# Substitutions in a minibinder against a DUF2513 protein

A phenylalanine sits on one strand of our target, a bacterial DUF2513 domain-containing protein, and the first and second helices of an 88-residue minibinder gather around it. All structures here are computational models, so every effect on binding is a prediction rather than a measurement.

Target sequence: MTTQQTNIERFNELTAKIFAALYASFPVRLALEGTDYGMDDTQTNDKGRTRFNNPEEAKFFLATVNWLLNAGYIDFTHLAGGFPGKAVLTAKGLEVLKAMPATLSPQESLGDLLVSGVKTGAKEALQKGVTYALSAGAAFAWQRITT

Starting binder: SKKYSKKELKFALSQAIIDLDNDGDDISDKELADMIAAAKLIVVNLKAIAKEAKKTGKDSDEIKELEKLINQAESALNTLEKIKKARA

That phenylalanine is the target's Phe83. Each design below modifies the incumbent, the best binder so far, and is compared with it.

## p.Ala16Gly

With p.Ala16Gly, the design ranks far lower. Ala16, in the binder's first helix, rests against target Phe83, while the glycine variant has no reliable placement. Glycine removes a methyl group and loosens the helix, and either could be responsible.

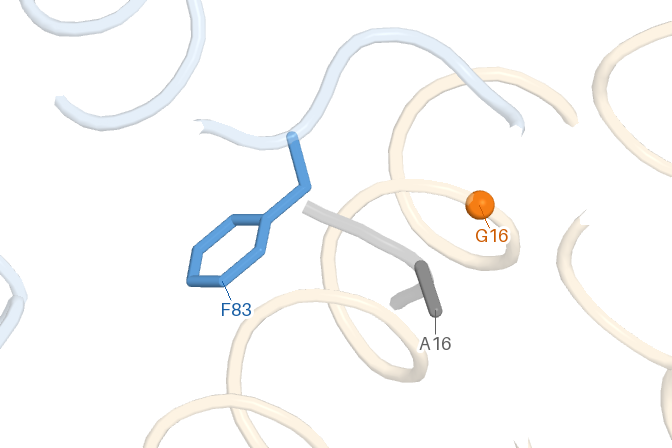
p.Ala16Gly beside target Phe83, with the old side chain in gray, the new in orange and the target in blue. Throughout, dashed lines are the polar contacts of just the one model drawn; some don't hold up in repeat predictions, and the text doesn't count them.

## p.Asp25Leu

Predicted affinity decreases sharply with p.Asp25Leu. Asp25 forms a salt bridge from a binder loop to target Arg49. Leucine cannot pair with that charge, which may be why no convincing complex emerges.

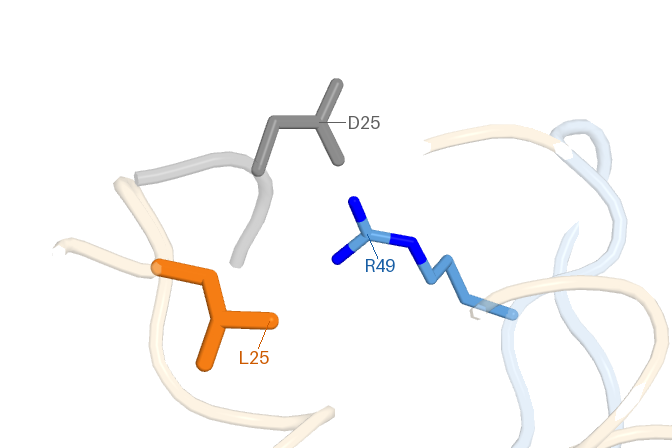
p.Asp25Leu overlaid on the incumbent's pose, near target Arg49.

## p.Ser14Asp/p.Gln72Asp

The p.Ser14Asp/p.Gln72Asp design comes out ahead in the prediction and becomes the incumbent. In the first helix, Asp14 keeps serine's contacts with target Met39 and Phe52. In the third, Asp72 retains the hydrogen bond to target Thr42 but now leans on Thr50. Binder Asp23 also replaces Asp25 as the partner of target Arg49. The shorter side chain at 72 may fit these threonines better, but neither substitution can be credited alone.

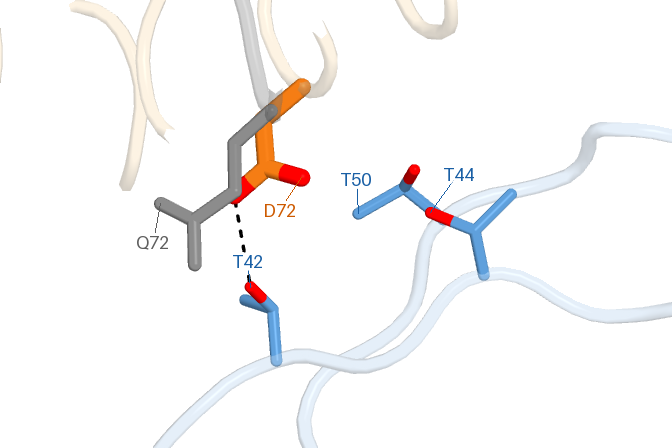
p.Gln72Asp with target Thr42, Thr44 and Thr50.

## p.Asp14Tyr/p.Asp21Glu

Combining p.Asp14Tyr/p.Asp21Glu puts the design far behind in the prediction. Tyr14 adds a contact with target Asp40. Further along the first helix, Glu21 reaches the backbone of target Phe52 but gives up aspartate's salt bridges to Arg51 and Lys59. Their loss is a plausible cause, though the bulky tyrosine could contribute.

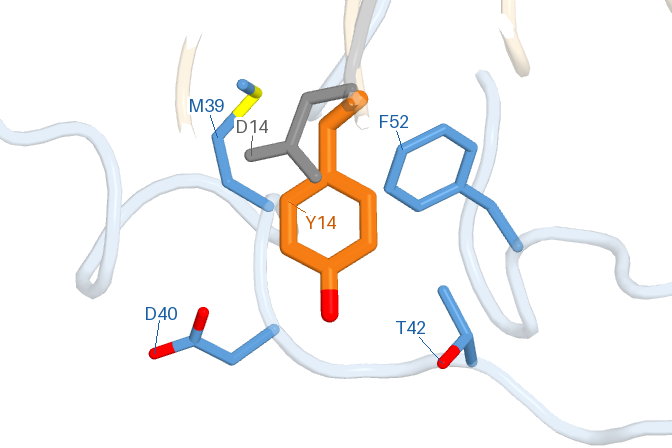
p.Asp14Tyr with target Met39, Asp40, Thr42 and Phe52.

## p.Asp21Leu

On its own, p.Asp21Leu ranks far lower. Leucine is roughly aspartate's shape but offers no charge to target Arg51 and Lys59, and the binder's position becomes uncertain. Shape alone seems insufficient here.

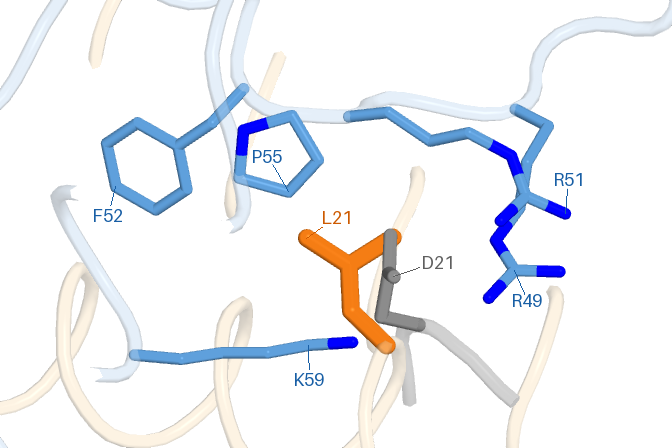
p.Asp21Leu overlaid on the incumbent's pose, near target Arg51, Phe52 and Lys59.

## p.Asp21Ala

Predicted affinity decreases with p.Asp21Ala. Alanine only grazes target Arg51 and Lys59, so the salt bridges disappear. The penalty is milder than leucine's, suggesting that losing the charge hurts and that hydrophobic bulk compounds it.

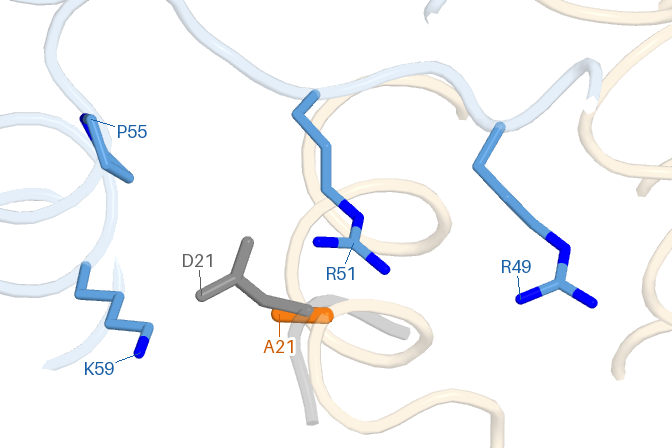
p.Asp21Ala with target Arg49, Arg51, Pro55 and Lys59.

## p.Ala12Glu

The p.Ala12Glu design comes out far behind in the prediction. Ala12 tucks against target Phe83 from the first helix, whereas glutamate leaves no dependable binding arrangement. A long, charged side chain probably fits poorly against the ring.

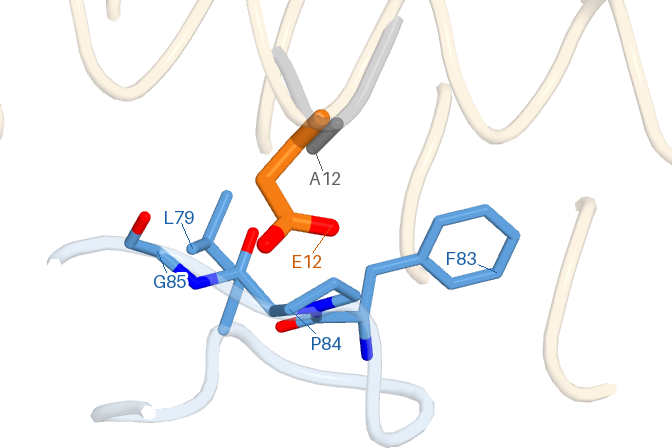
p.Ala12Glu overlaid on the incumbent's pose, near target Leu79, Phe83, Pro84 and Gly85.

## p.Lys68Met/p.Thr79Leu

Together, p.Lys68Met/p.Thr79Leu in the third helix rank far lower. Lys68 hydrogen-bonds to target Thr42, including its backbone, while methionine finds no lasting partner. Leu79 lies against target Arg49 as threonine did. The missing hydrogen bonds are the likelier culprit, although the pair does not isolate them.

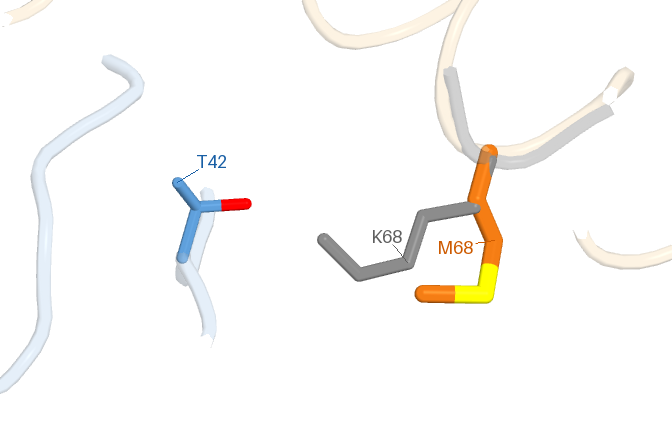
p.Lys68Met beside target Thr42.

## p.Ile17Gln

With p.Ile17Gln, predicted affinity decreases steeply. Ile17, in the first helix, nestles against target Thr50, Arg51 and Phe52, a surface that glutamine merely brushes. A branched hydrophobic side chain apparently covers it better than a flexible polar one.

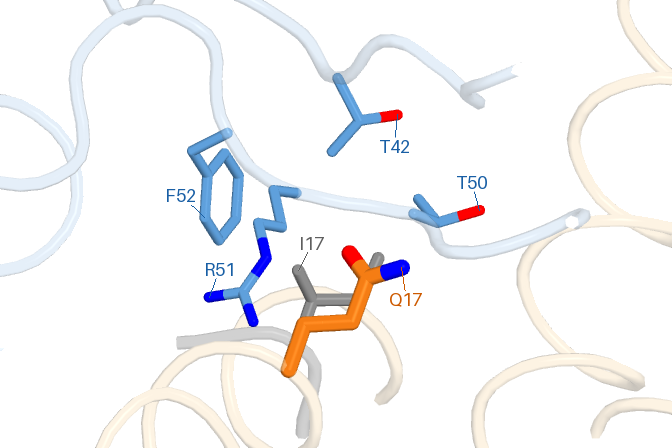
p.Ile17Gln with target Thr42, Thr50, Arg51 and Phe52.

## p.Ser5Asp

The p.Ser5Asp design ranks higher and is carried forward. Serine, in the loop before the first helix, hardly reaches target Ala31 and Lys86. Aspartate forms a salt bridge with that lysine, which likely explains the gain.

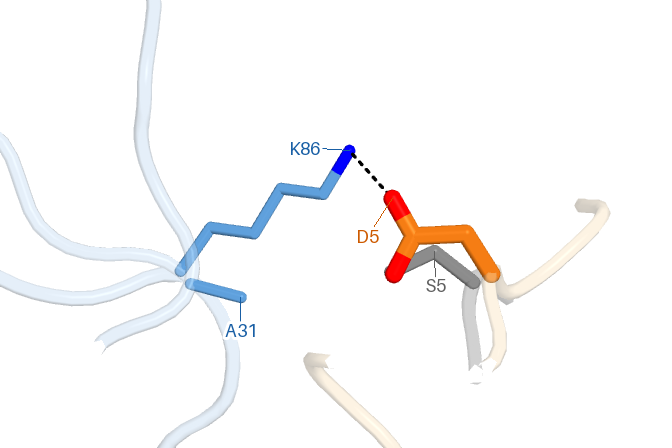
p.Ser5Asp with target Ala31 and Lys86.

## p.Glu8Leu/p.Asn71Lys

Predicted affinity decreases greatly with p.Glu8Leu/p.Asn71Lys. In the incumbent, first-helix Glu8 lies against target Gly85 and Lys86, while third-helix Asn71 has no stable contact. The variant cannot be placed reliably. Removing an acid beside Lys86 may be costly, but an effect of the new lysine cannot be excluded.

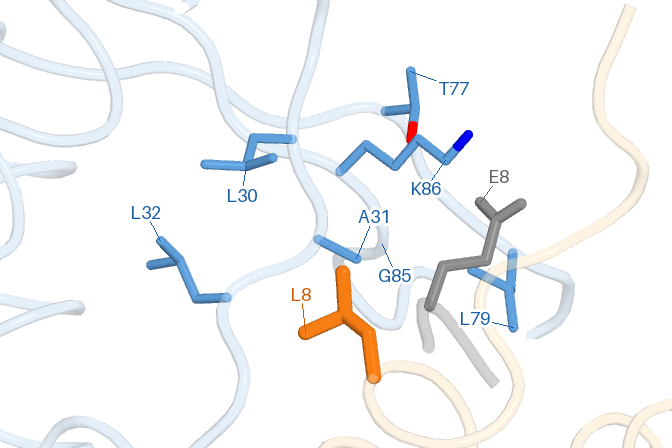
p.Glu8Leu overlaid on the incumbent's pose, near target Leu32, Leu79, Gly85 and Lys86.

## p.Asp21Tyr

Introducing p.Asp21Tyr leaves the design far behind in the prediction. A large neutral ring replaces the acid that pairs with target Arg51 and Lys59, and no clear binding mode remains. As with leucine, bulk without charge appears unsuitable.

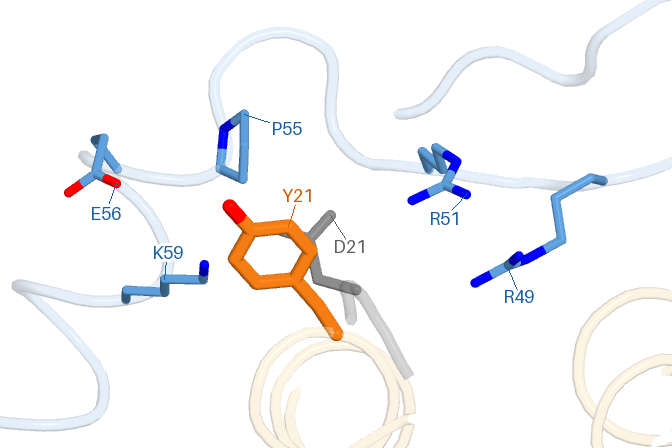
p.Asp21Tyr overlaid on the incumbent's pose, near target Arg51, Pro55 and Lys59.

## p.Asn71Leu/p.Asp72Leu

The p.Asn71Leu/p.Asp72Leu design ranks much lower. Binder Asn71 has no consistent partner, but Asp72 hydrogen-bonds to target Thr42 and touches Thr50. With both leucines, the modeled complex is unreliable. Losing a polar partner for the threonine is a reasonable explanation, though neither change is tested alone.

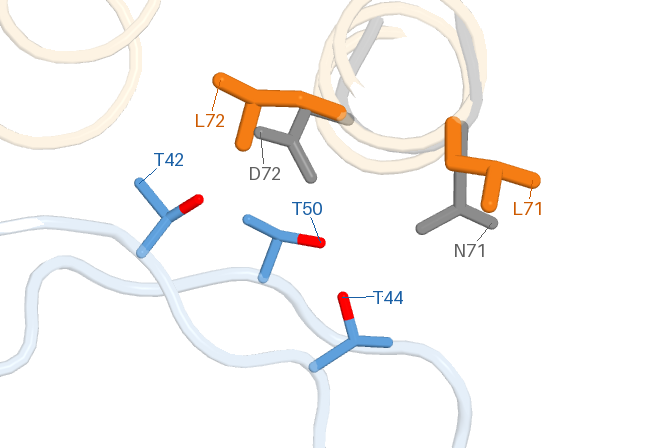
p.Asn71Leu/p.Asp72Leu overlaid on the incumbent's pose, near target Thr42, Thr44 and Thr50.

## p.Thr79Glu

With p.Thr79Glu, predicted affinity increases, giving a new incumbent. Threonine simply rests on target Arg49. Glutamate keeps that contact and adds salt bridges to Arg49 and Arg51, so its reach and charge seem well matched to this basic patch. The gain comes despite some lost contacts, including binder Phe11 with target Phe61.

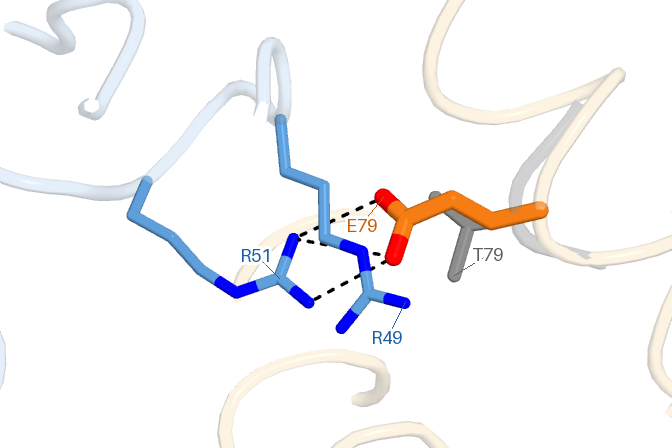
p.Thr79Glu with target Arg49 and Arg51.

## p.Leu20Asp

The prediction puts p.Leu20Asp far behind. First-helix Leu20 hydrogen-bonds through its backbone to target Arg51, and the variant has no trustworthy placement. Aspartate has the same backbone, so this contact does not explain the result.

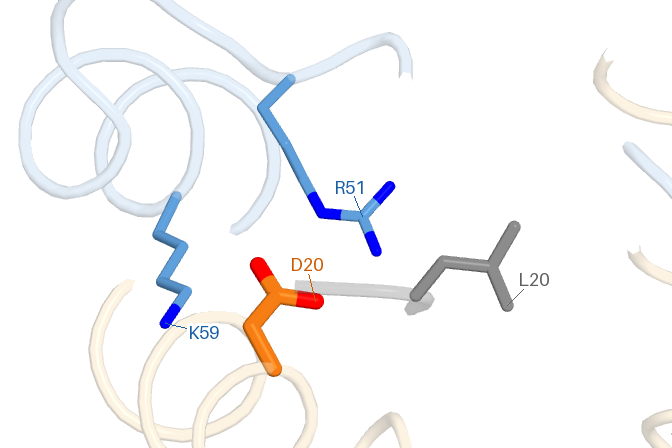
p.Leu20Asp overlaid on the incumbent's pose, near target Arg51 and Lys59.

## p.Lys10Arg

The p.Lys10Arg design ranks about level, and the incumbent stays. First-helix Lys10 forms salt bridges with target Glu33 and Asp41, whereas arginine just skims Thr35. However, binder Asp14 no longer sits close to those same target acids, so reduced repulsion may offset the loss.

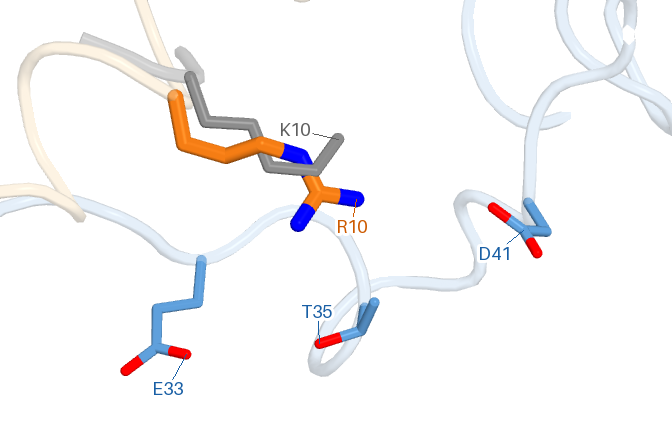
p.Lys10Arg with target Glu33, Thr35 and Asp41.

## p.Lys10Arg/p.Gln15His

Predicted affinity is essentially unchanged by p.Lys10Arg/p.Gln15His, and neither is kept. Arg10 behaves as before. In the same helix, His15 covers target Leu62, Phe83 and Pro84 just as glutamine does, suggesting that either medium-sized polar side chain fits.

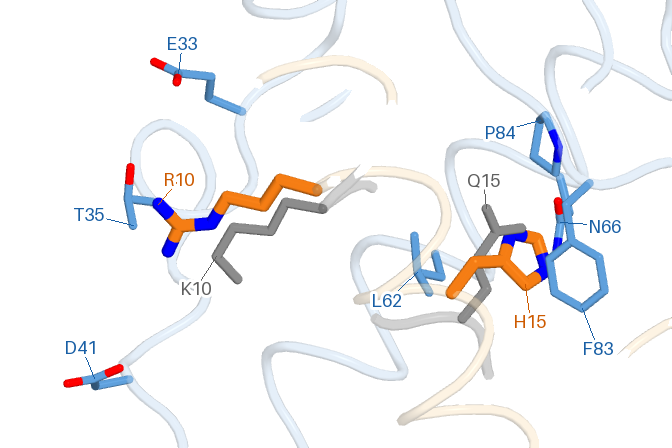
p.Lys10Arg/p.Gln15His with target Glu33, Thr35, Asp41, Leu62, Phe83 and Pro84.

## p.Ala37Glu

In the second helix, p.Ala37Glu comes out behind in the prediction. Glutamate makes fuller contact with target Ala80 than alanine does, but binder Lys7 and Lys10 lose their salt bridges elsewhere. A charge without a partner may be unwelcome here, though the local contacts give no clear cause.

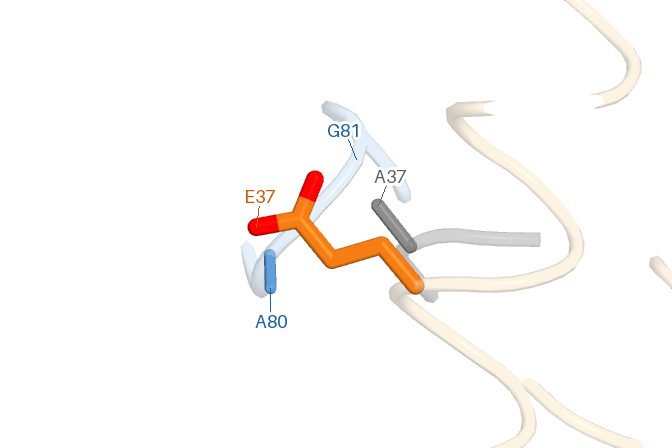
p.Ala37Glu with target Ala80 and Gly81.

## p.Ala38Gly

With p.Ala38Gly, the design ranks lower. Ala38 presses on target Phe83 from the second helix, while glycine makes only glancing contact. As at binder position 16, the methyl group probably helps both packing and helix stability.

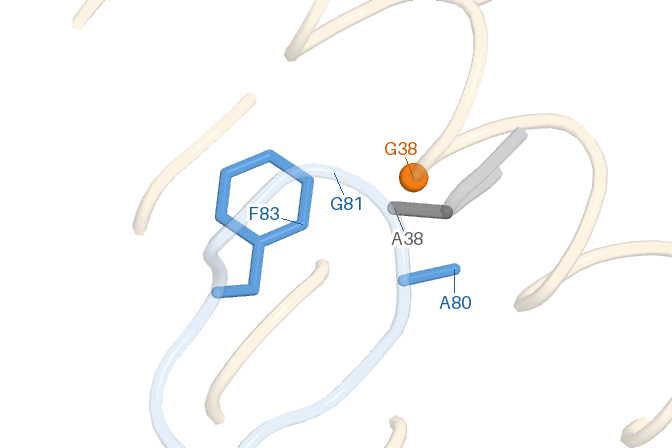
p.Ala38Gly with target Ala80, Gly81 and Phe83.

## The resulting binder

The best design overall carries p.Ser5Asp/p.Ser14Asp/p.Gln72Asp/p.Thr79Glu. It ranks far higher than the start, and its interface is predicted with confidence.

Final sequence: SKKYDKKELKFALDQAIIDLDNDGDDISDKELADMIAAAKLIVVNLKAIAKEAKKTGKDSDEIKELEKLINDAESALNELEKIKKARA

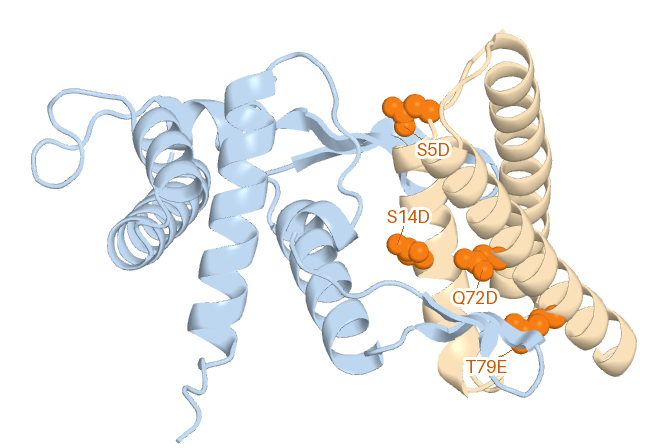
The final complex, with the target in pale blue, the binder in pale orange and side chains that differ from the start as orange spheres.

## What this target wants

The predictions favor a snug hydrophobic center. Binder Phe11 sits among target Leu32, Leu62, Phe76 and Pro84, and binder Ile17 and Ile18 cover target Phe52, although of these only Ile17 is tested. Near target Phe83, alanine is favored over glycine at binder positions 16 and 38 and over glutamate at 12. Position 15 appears to accept glutamine or histidine.

Around that center, they favor acids that reach a basic partner: binder Asp5 for target Lys86, Asp21 for target Lys59, and Glu79 for target Arg49 and Arg51. Binder Asp25 is also preferred to leucine in the starting design. Paired substitutions suggest, less firmly, keeping binder Glu8 and the hydrogen bonds from Lys68 and Asp72 to target Thr42.

The changes to avoid, according to these models, are hydrophobic replacements for those polar contacts, glutamine at binder position 17, and acids at 12, 20 or 37. Negative charge is favored at particular positions rather than across the whole binder.